Minibinder variants against a Rhodobacterales nickel transporter

The target is a nickel transporter from Rhodobacterales, possibly a single domain of it.

Target sequence: MIDWTRVAELRSEIGEDDFAEVIVLFLEEADEVIARLRLGDRTRLAHDLHFLKGSALNIGLSGLAQLCHEGERACTSGQAPLVDLDNLLACHDQSRIQFCAGLATQERQIRNSAKASSPVMSR

Starting binder: MFEEQKKALLKLAPKLSPNLRRYFEDMLEYYDELANDEDISEEAIEFIESKIDKIARILEKIVKKKES

Modelled complex:
């Protein structure tokens, strides 16, 4: 569900100092679209899914990006009512949890490497 | 709407990776369409404006680091 190779690319493109801030930005943007969809607002469904797909692809939420792509195609084929928003919302929620847990693991690994050269105990 | 913010982002977009460029171009189109919705509140417009400003600031930092 997560493309960790893309996450690593993004970290390199942004730089370590700004990566966390950019991740928060992408997640906040996705959360706002998801919140409208969760309320049942389908009035801009194709446009919302297109935007959410772009956010998901950029931060490596590949499972969500695939569902957004499929939903966008359904909208352009006149099949918007068939889009399974419950599945898409569940995918987003699970992807967000997995993504944040994986980032925390990476940060701990980076910090442990730095700590080996500077043996100060972490909190 | 958000013309100064859009100009700032569009100046930075060609200096970004293809995926990031596409995202921010899509984001600007998305917010422009929301802002033209006659049901949107002034609070929502202000919120969008502040987010675009924050995004432009972050992207400018990223691009500056690449240029140095």
């Amino acid at each position: 569900m997560i493309d960790w190779t893309r996450v690593a690319e993004l970290r390199s493109e942004i730089g370590e100092d700004d990566f966390a801030e950019v991740i928060v930005l992408f997640l906040e943007e996705a959360d706002e679209v998801i919140a409208r969809l969760r309320l049942g607002d389908r009035t801009r469904l194709a446009h919302d899914l297109h935007f959410l797909k772009g956010s998901a692809l950029n931060i490596g939420l590949s499972g969500l990006a695939q569902l957004c792509h499929e939903g966008e195609r359904a909208c352009t084929s006149g099949q918007a009512p068939l889009v399974d928003l419950d599945n898409l919302l569940a995918c987003h929620d699970q992807s967000r949890i997995q993504f944040c847990a994986g980032l925390a693991t990476q940060e701990r690994q980076i910090r442990n490497s730095a700590k080996a050269s500077s043996p100060v105990m972490s909190r | 709407m958000f013309e100064e913010q859009k100009k700032a982002l569009l100046k930075l977009a060609p200096k970004l990776s293809p995926n990031l460029r596409r995202y921010f171009e899509d984001m600007l189109e998305y917010y422009d369409e929301l802002a033209n919705d006659e049901d949107i509140s002034e609070e929502a417009i202000e919120f969008i404006e502040s987010k675009i400003d924050k995004i432009a600031r972050i992207l400018e930092k990223i691009v500056k680091k690449k240029e140095s």

All structures and binding outcomes here are computer predictions, and none has been measured.

The first mutant is N19->Q + E33->N, and predicted affinity increases. In the binder's second helix, Q19 still rests against target R6 but gives up the backbone hydrogen bond to target N58. N33 only grazes target H47, to which E33 was hydrogen bonded, while binder F24 comes against target F26. The contacts do not readily explain the gain. This mutant becomes the template.

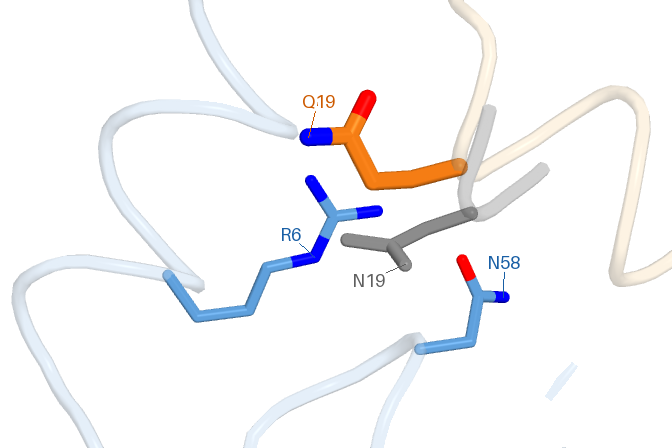
N19->Q beside target R6 and N58, with the old side chain gray, the new one orange and the target's residues blue. The close-ups each come from a single predicted structure, whose polar contacts are dashed; the text follows the consensus of the predictions, so the two can differ.

With Y23->M + D26->N, predicted affinity decreases. Y23, in the second helix, lies against target F26, F51, S55 and N58. Methionine keeps F26 and N58 but trades the others for target L10, and binder L20 shifts from target L10 and F26 to I14. N26, like the aspartate before it, makes only glancing contact. A flexible chain probably fills this aromatic site less well than a ring.

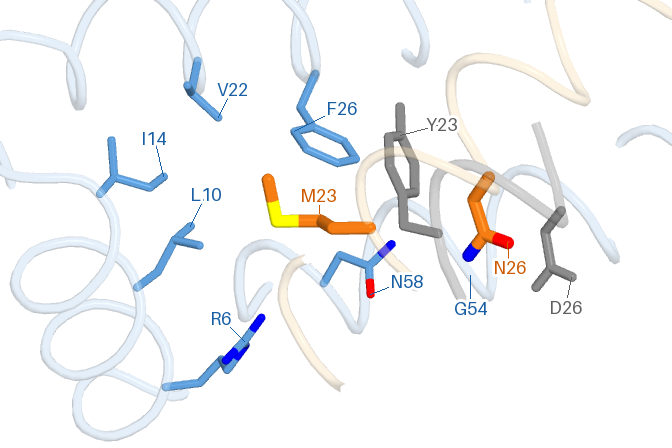
Y23->M + D26->N with target L10, I14, F26, G54 and N58.

Y23->M + K66->A brings a large decrease in predicted affinity. M23 produces the same rearrangement, and alanine near the end of the third helix removes the hydrogen bond from K66 to the backbone of target E13. That loss may explain the steeper fall, although this mutant also differs from the previous one in keeping D26.

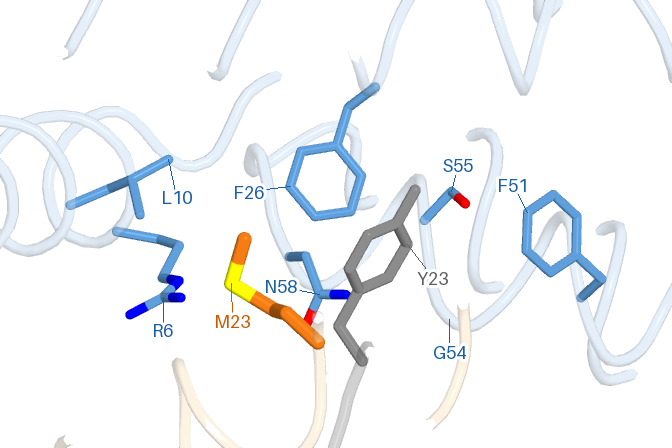
Y23->M with target L10, F26, F51, S55 and N58.

For Q19->M + L34->M + K54->R + I58->V, predicted affinity increases. M19 spreads across target R6, L57 and N58 and restores the backbone hydrogen bond to N58. On the third helix, K54 lay against target L25, whereas R54 forms a salt bridge with target E28. M34 still meets target R44, and V58 still meets target E21 and L25. The wider packing at 19 and the new charge pair are plausible causes, though neither is tested alone. All four replacements enter the template, in which D26 now hydrogen bonds to target H50.

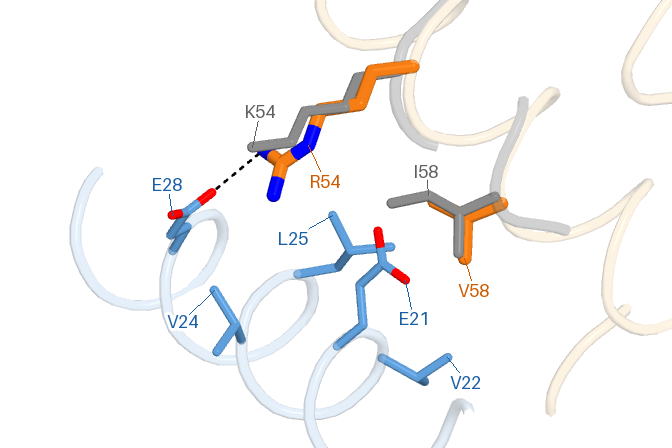
I58->V + K54->R with target E21, L25 and E28.

Predicted affinity decreases sharply with L20->Y + D26->E + M34->I + E38->Q. L20 sits against the hydrophobic target residues L10 and F26. Tyrosine instead hydrogen bonds to target R6 and E13, and binder S17 loses its hold on E13. E26 keeps the bond to target H50, I34 scarcely reaches target R44, and loop position 38 stays clear of the target. Exchanging nonpolar packing for polar bonds that compete with water is a likely cost.

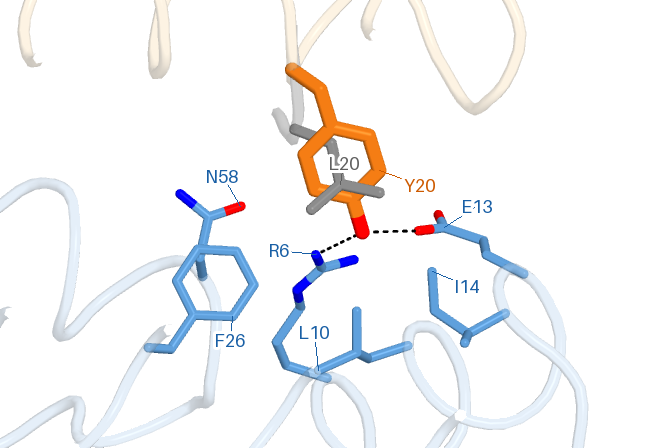
L20->Y with target R6, L10, E13 and F26.

The mutant D26->S + V58->N also shows a large decrease in predicted affinity. Serine drops the hydrogen bond to target H50. Asparagine at 58 leaves target E21 and sets a polar amide against the nonpolar target L25. Binder S17 and L20 also lose target E13 and L10 respectively. Either replacement could be responsible, and the contacts gained elsewhere evidently do not compensate.

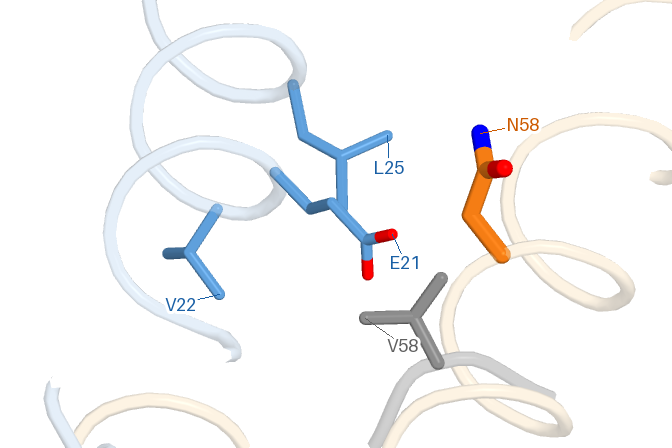
V58->N with target E21, V22 and L25.

When the third helix takes K65->A + K66->H, predicted affinity decreases. Alanine removes the salt bridge to target D18, and H66 bonds to the backbone of target I14 where K66 bonded to that of E13. Losing positive charge beside an acidic target loop is the probable reason.

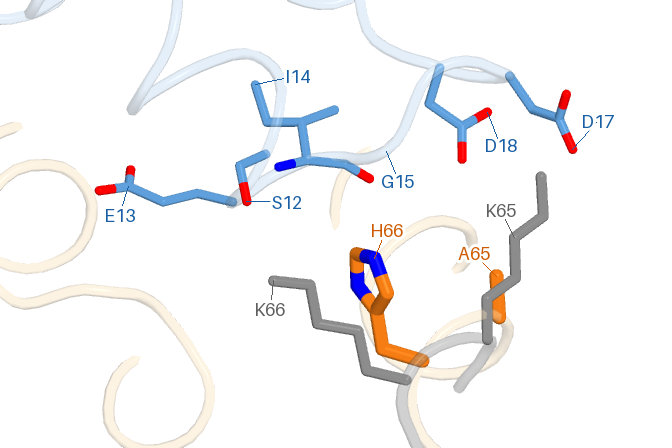
K65->A + K66->H with target E13, I14, D17 and D18.

N33->H + M34->E decreases predicted affinity substantially. At the end of the second helix, histidine touches target H47 much as asparagine did. M34 lay against target R44, but glutamate only brushes target R36 and R44, with no salt bridge despite the opposite charges. The methionine's nonpolar contact with the arginine may be what is missed.

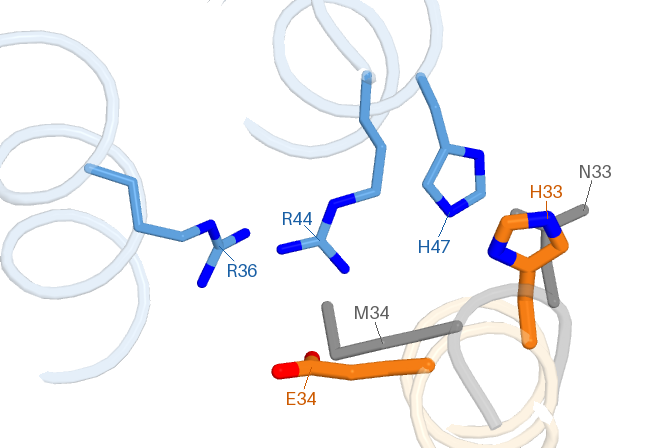
N33->H + M34->E with target R36, R44 and H47.

With F24->M + N33->D, the decrease in predicted affinity is again large. D33 stays against target H47 and adds a salt bridge to target R44, which looks favorable. Position 24 has no lasting target contact before or after, yet binder L20 loses target L10 and binder Y23 loses target S55. F24 may support these neighbors from within the binder, but that is unproven.

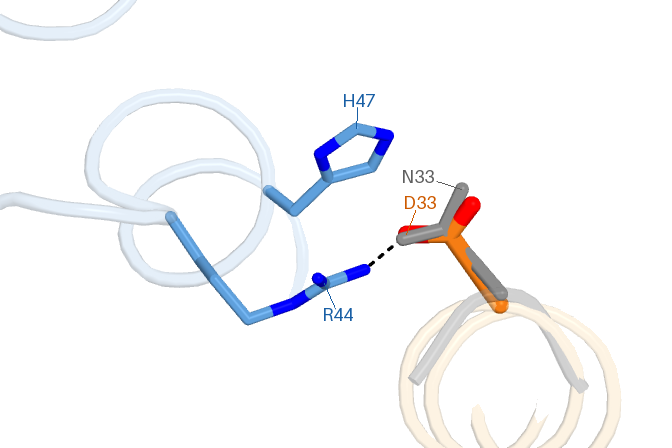
N33->D with target R44 and H47.

Predicted affinity decreases steeply for M34->D + I55->E. D34 exchanges packing against target R44 for a salt bridge. E55, on the third helix, still touches target L25, but brings a negative charge to that hydrophobic side chain and close to target E29. Repulsion and the lost nonpolar surfaces probably outweigh the new bridge.

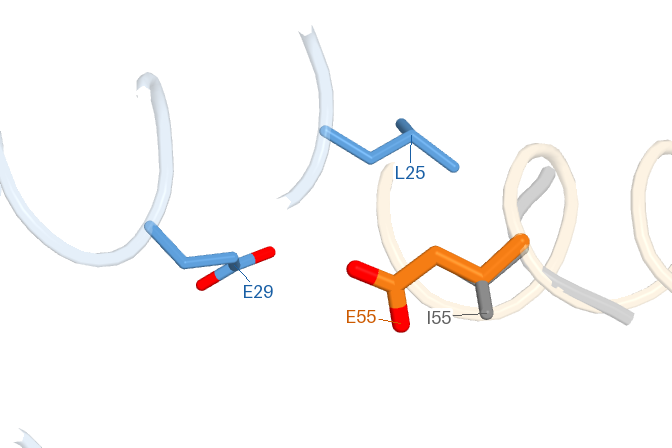
I55->E with target L25 and E29.

The combination R21->S + Y23->M + I62->L + K65->R gives a large decrease in predicted affinity. M23 again abandons target F51 and S55, including the hydrogen bond that the template's tyrosine makes to S55. L62 moves from target I14 to V22 while keeping D18, R65 preserves the salt bridge to target D18, and position 21 remains off the interface. Binder Y30 and I55 also lose target H47 and L25 respectively. As the replacement shared with two earlier declines, M23 is the leading suspect.

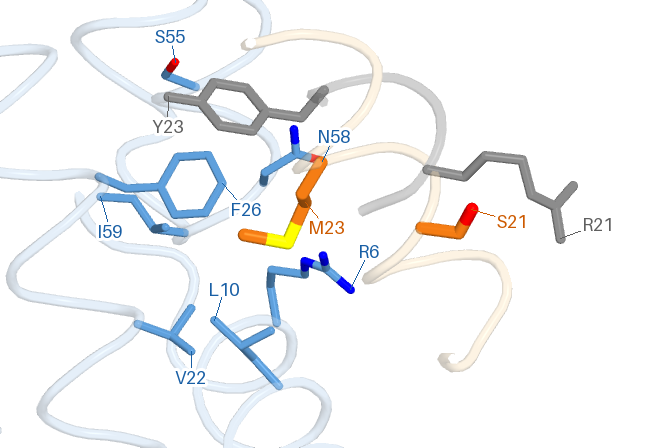
R21->S + Y23->M with target L10, F26, S55 and N58.

For M19->Y + Y31->A + N33->T + M34->D, predicted affinity decreases greatly. No reliable bound arrangement emerges, so the new contacts are unknown. In the template these positions engage target R6, L57 and N58 (from M19), E29 (a hydrogen bond from Y31), H47 (from N33) and R44 (from M34). Disturbing both ends of the second helix together may be too much.

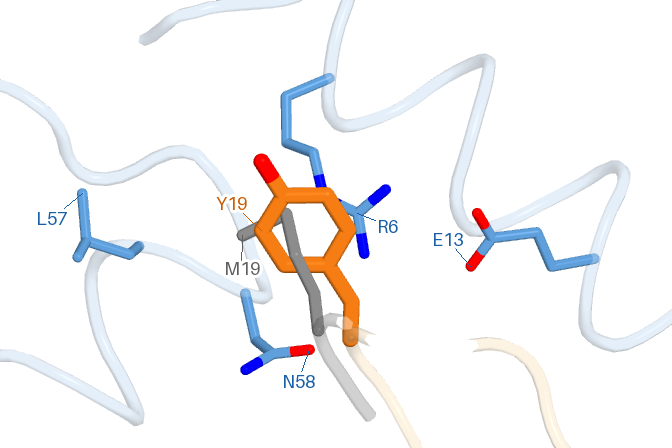
M19->Y with target R6, E13, L57 and N58.

M19->V + Y23->W decreases predicted affinity. The shorter valine touches only target N58, without the backbone hydrogen bond or the reach to R6 and L57. Tryptophan retains target F26, F51 and the hydrogen bond to S55, exchanging G54 for E29, while binder L20 loses target L10. Since the ring preserves much of the tyrosine's role, the cost may lie largely at 19.

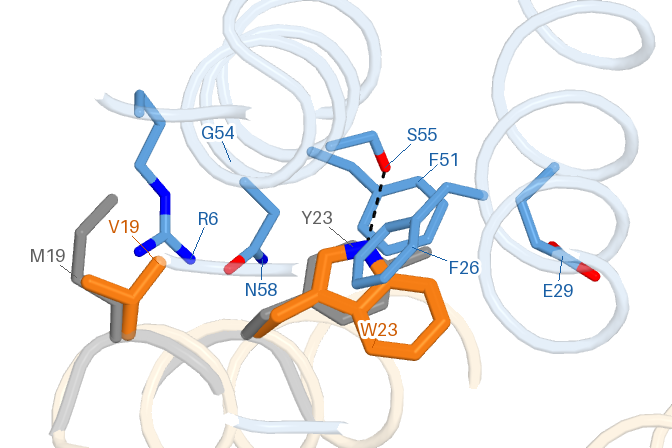
M19->V + Y23->W with target R6, F26, E29, F51, S55 and N58.

With E38->F + I55->R, predicted affinity decreases. R55 keeps the contact with target L25, hydrogen bonds to its backbone and forms a salt bridge with target E29. Phenylalanine at 38, like glutamate, stays away from the target. The added bonds do not explain the result; isoleucine may simply cover L25 better, or the loop may tolerate phenylalanine poorly.

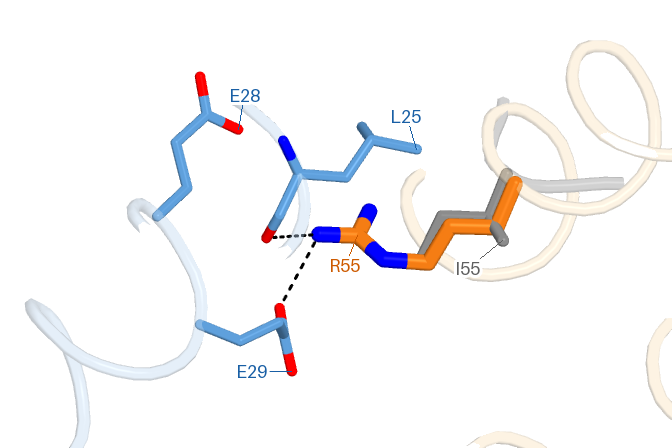
I55->R with target L25, E28 and E29.

A large decrease in predicted affinity follows M19->G + Y30->K + M34->Q + K61->Y. The binder cannot be placed on the target with confidence. The template's Y30 hydrogen bonds to target R36 and D48 and lies against H47 and F51, a dual role that lysine is unlikely to fill. The mutant also removes both interface methionines and the charge that pairs K61 with target D18 and E21, so blame cannot be assigned.

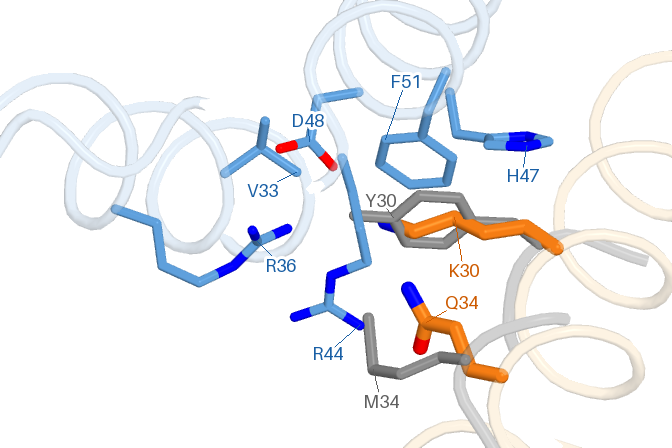
Y30->K + M34->Q with target R36, R44, H47, D48 and F51.

For F47->Y + E49->R, predicted affinity increases. On the third helix, F47 only skimmed target E32, whereas tyrosine rests against it and donates a hydrogen bond. Binder N33 also gains a hydrogen bond to target R44. Position 49 makes no lasting contact either way. The new hydroxyl is the most direct explanation, though added positive charge may also help near this acidic surface. Both replacements join the template.

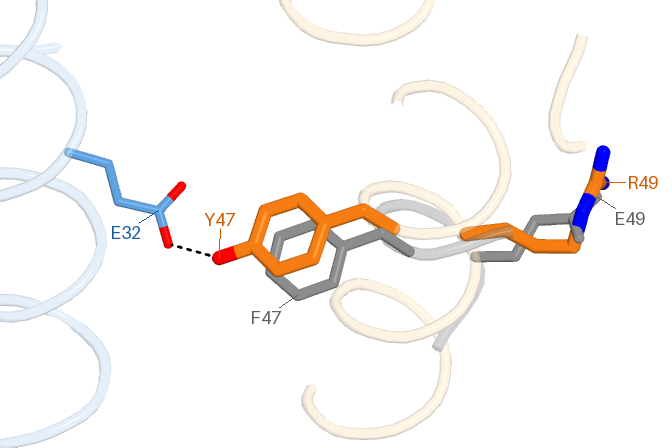
F47->Y + E49->R with target E32.

Predicted affinity decreases markedly with M27->N + S41->T. Asparagine still touches target F51, but offers its ring a polar amide in place of methionine's nonpolar chain. Binder Y23 loses target G54, and binder I55 loses target L25. Loop position 41 stays off the interface, making position 27 the likelier cause.

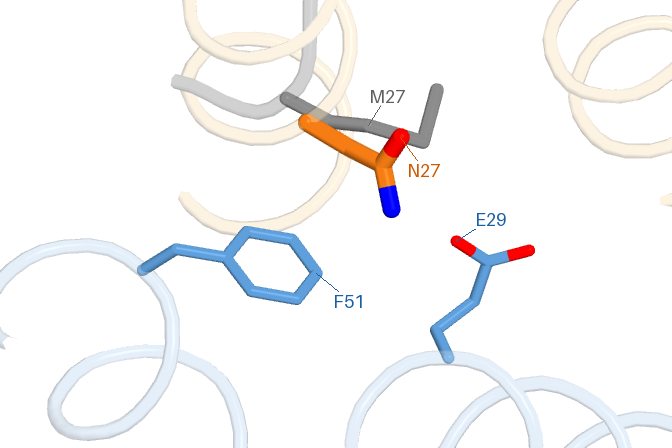
M27->N with target E29 and F51.

The best design is the template carrying N19->M + E33->N + L34->M + F47->Y + E49->R + K54->R + I58->V. Its predicted affinity is far above that of the starting binder, and its interface is modelled with confidence.

Final binder: MFEEQKKALLKLAPKLSPMLRRYFEDMLEYYDNMANDEDISEEAIEYIRSKIDRIARVLEKIVKKKES

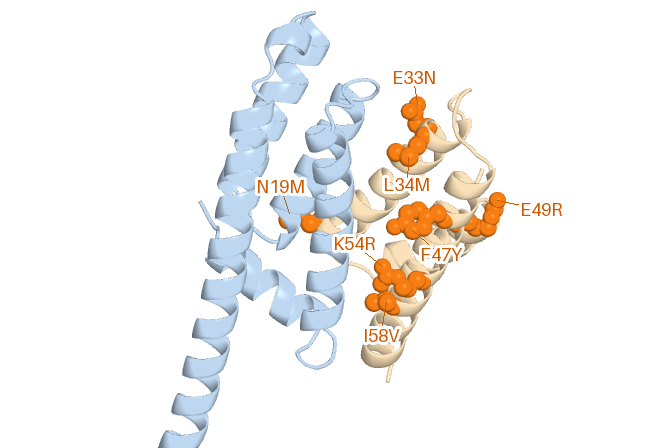
The final complex, with the target pale blue, the binder pale orange and the side chains that differ from the start as orange spheres.

Because every mutant combines replacements, preferences at single positions are inferences. The predictions favor a second helix with nonpolar L20 against target L10 and F26, aromatic Y23 between target F26, F51 and S55, and M27 against target F51. Y30 joins this packing to hydrogen bonds with target R36 and D48. Long, flexible methionines suit both ends, at 19 by target R6, L57 and N58 and at 34 by target R44. Binder D26, Y31 and N33 add hydrogen bonds to target H50, E29 and R44 respectively.

On the third helix, the predictions favor aliphatic side chains at 55, 58 and 62, facing target L25, E21 and I14. Around them, Y47, K51, R54, K61 and K65 offer a hydroxyl and positive charges to the target's acidic stretch from D17 to E32, and K66 reaches the backbone of target E13. They disfavor methionine at 23, tyrosine at 20, polar or charged side chains at 27, 34, 55 and 58, and removing the lysines at 65 and 66. Above all, they discourage giving up hydrophobic packing for an extra salt bridge or hydrogen bond.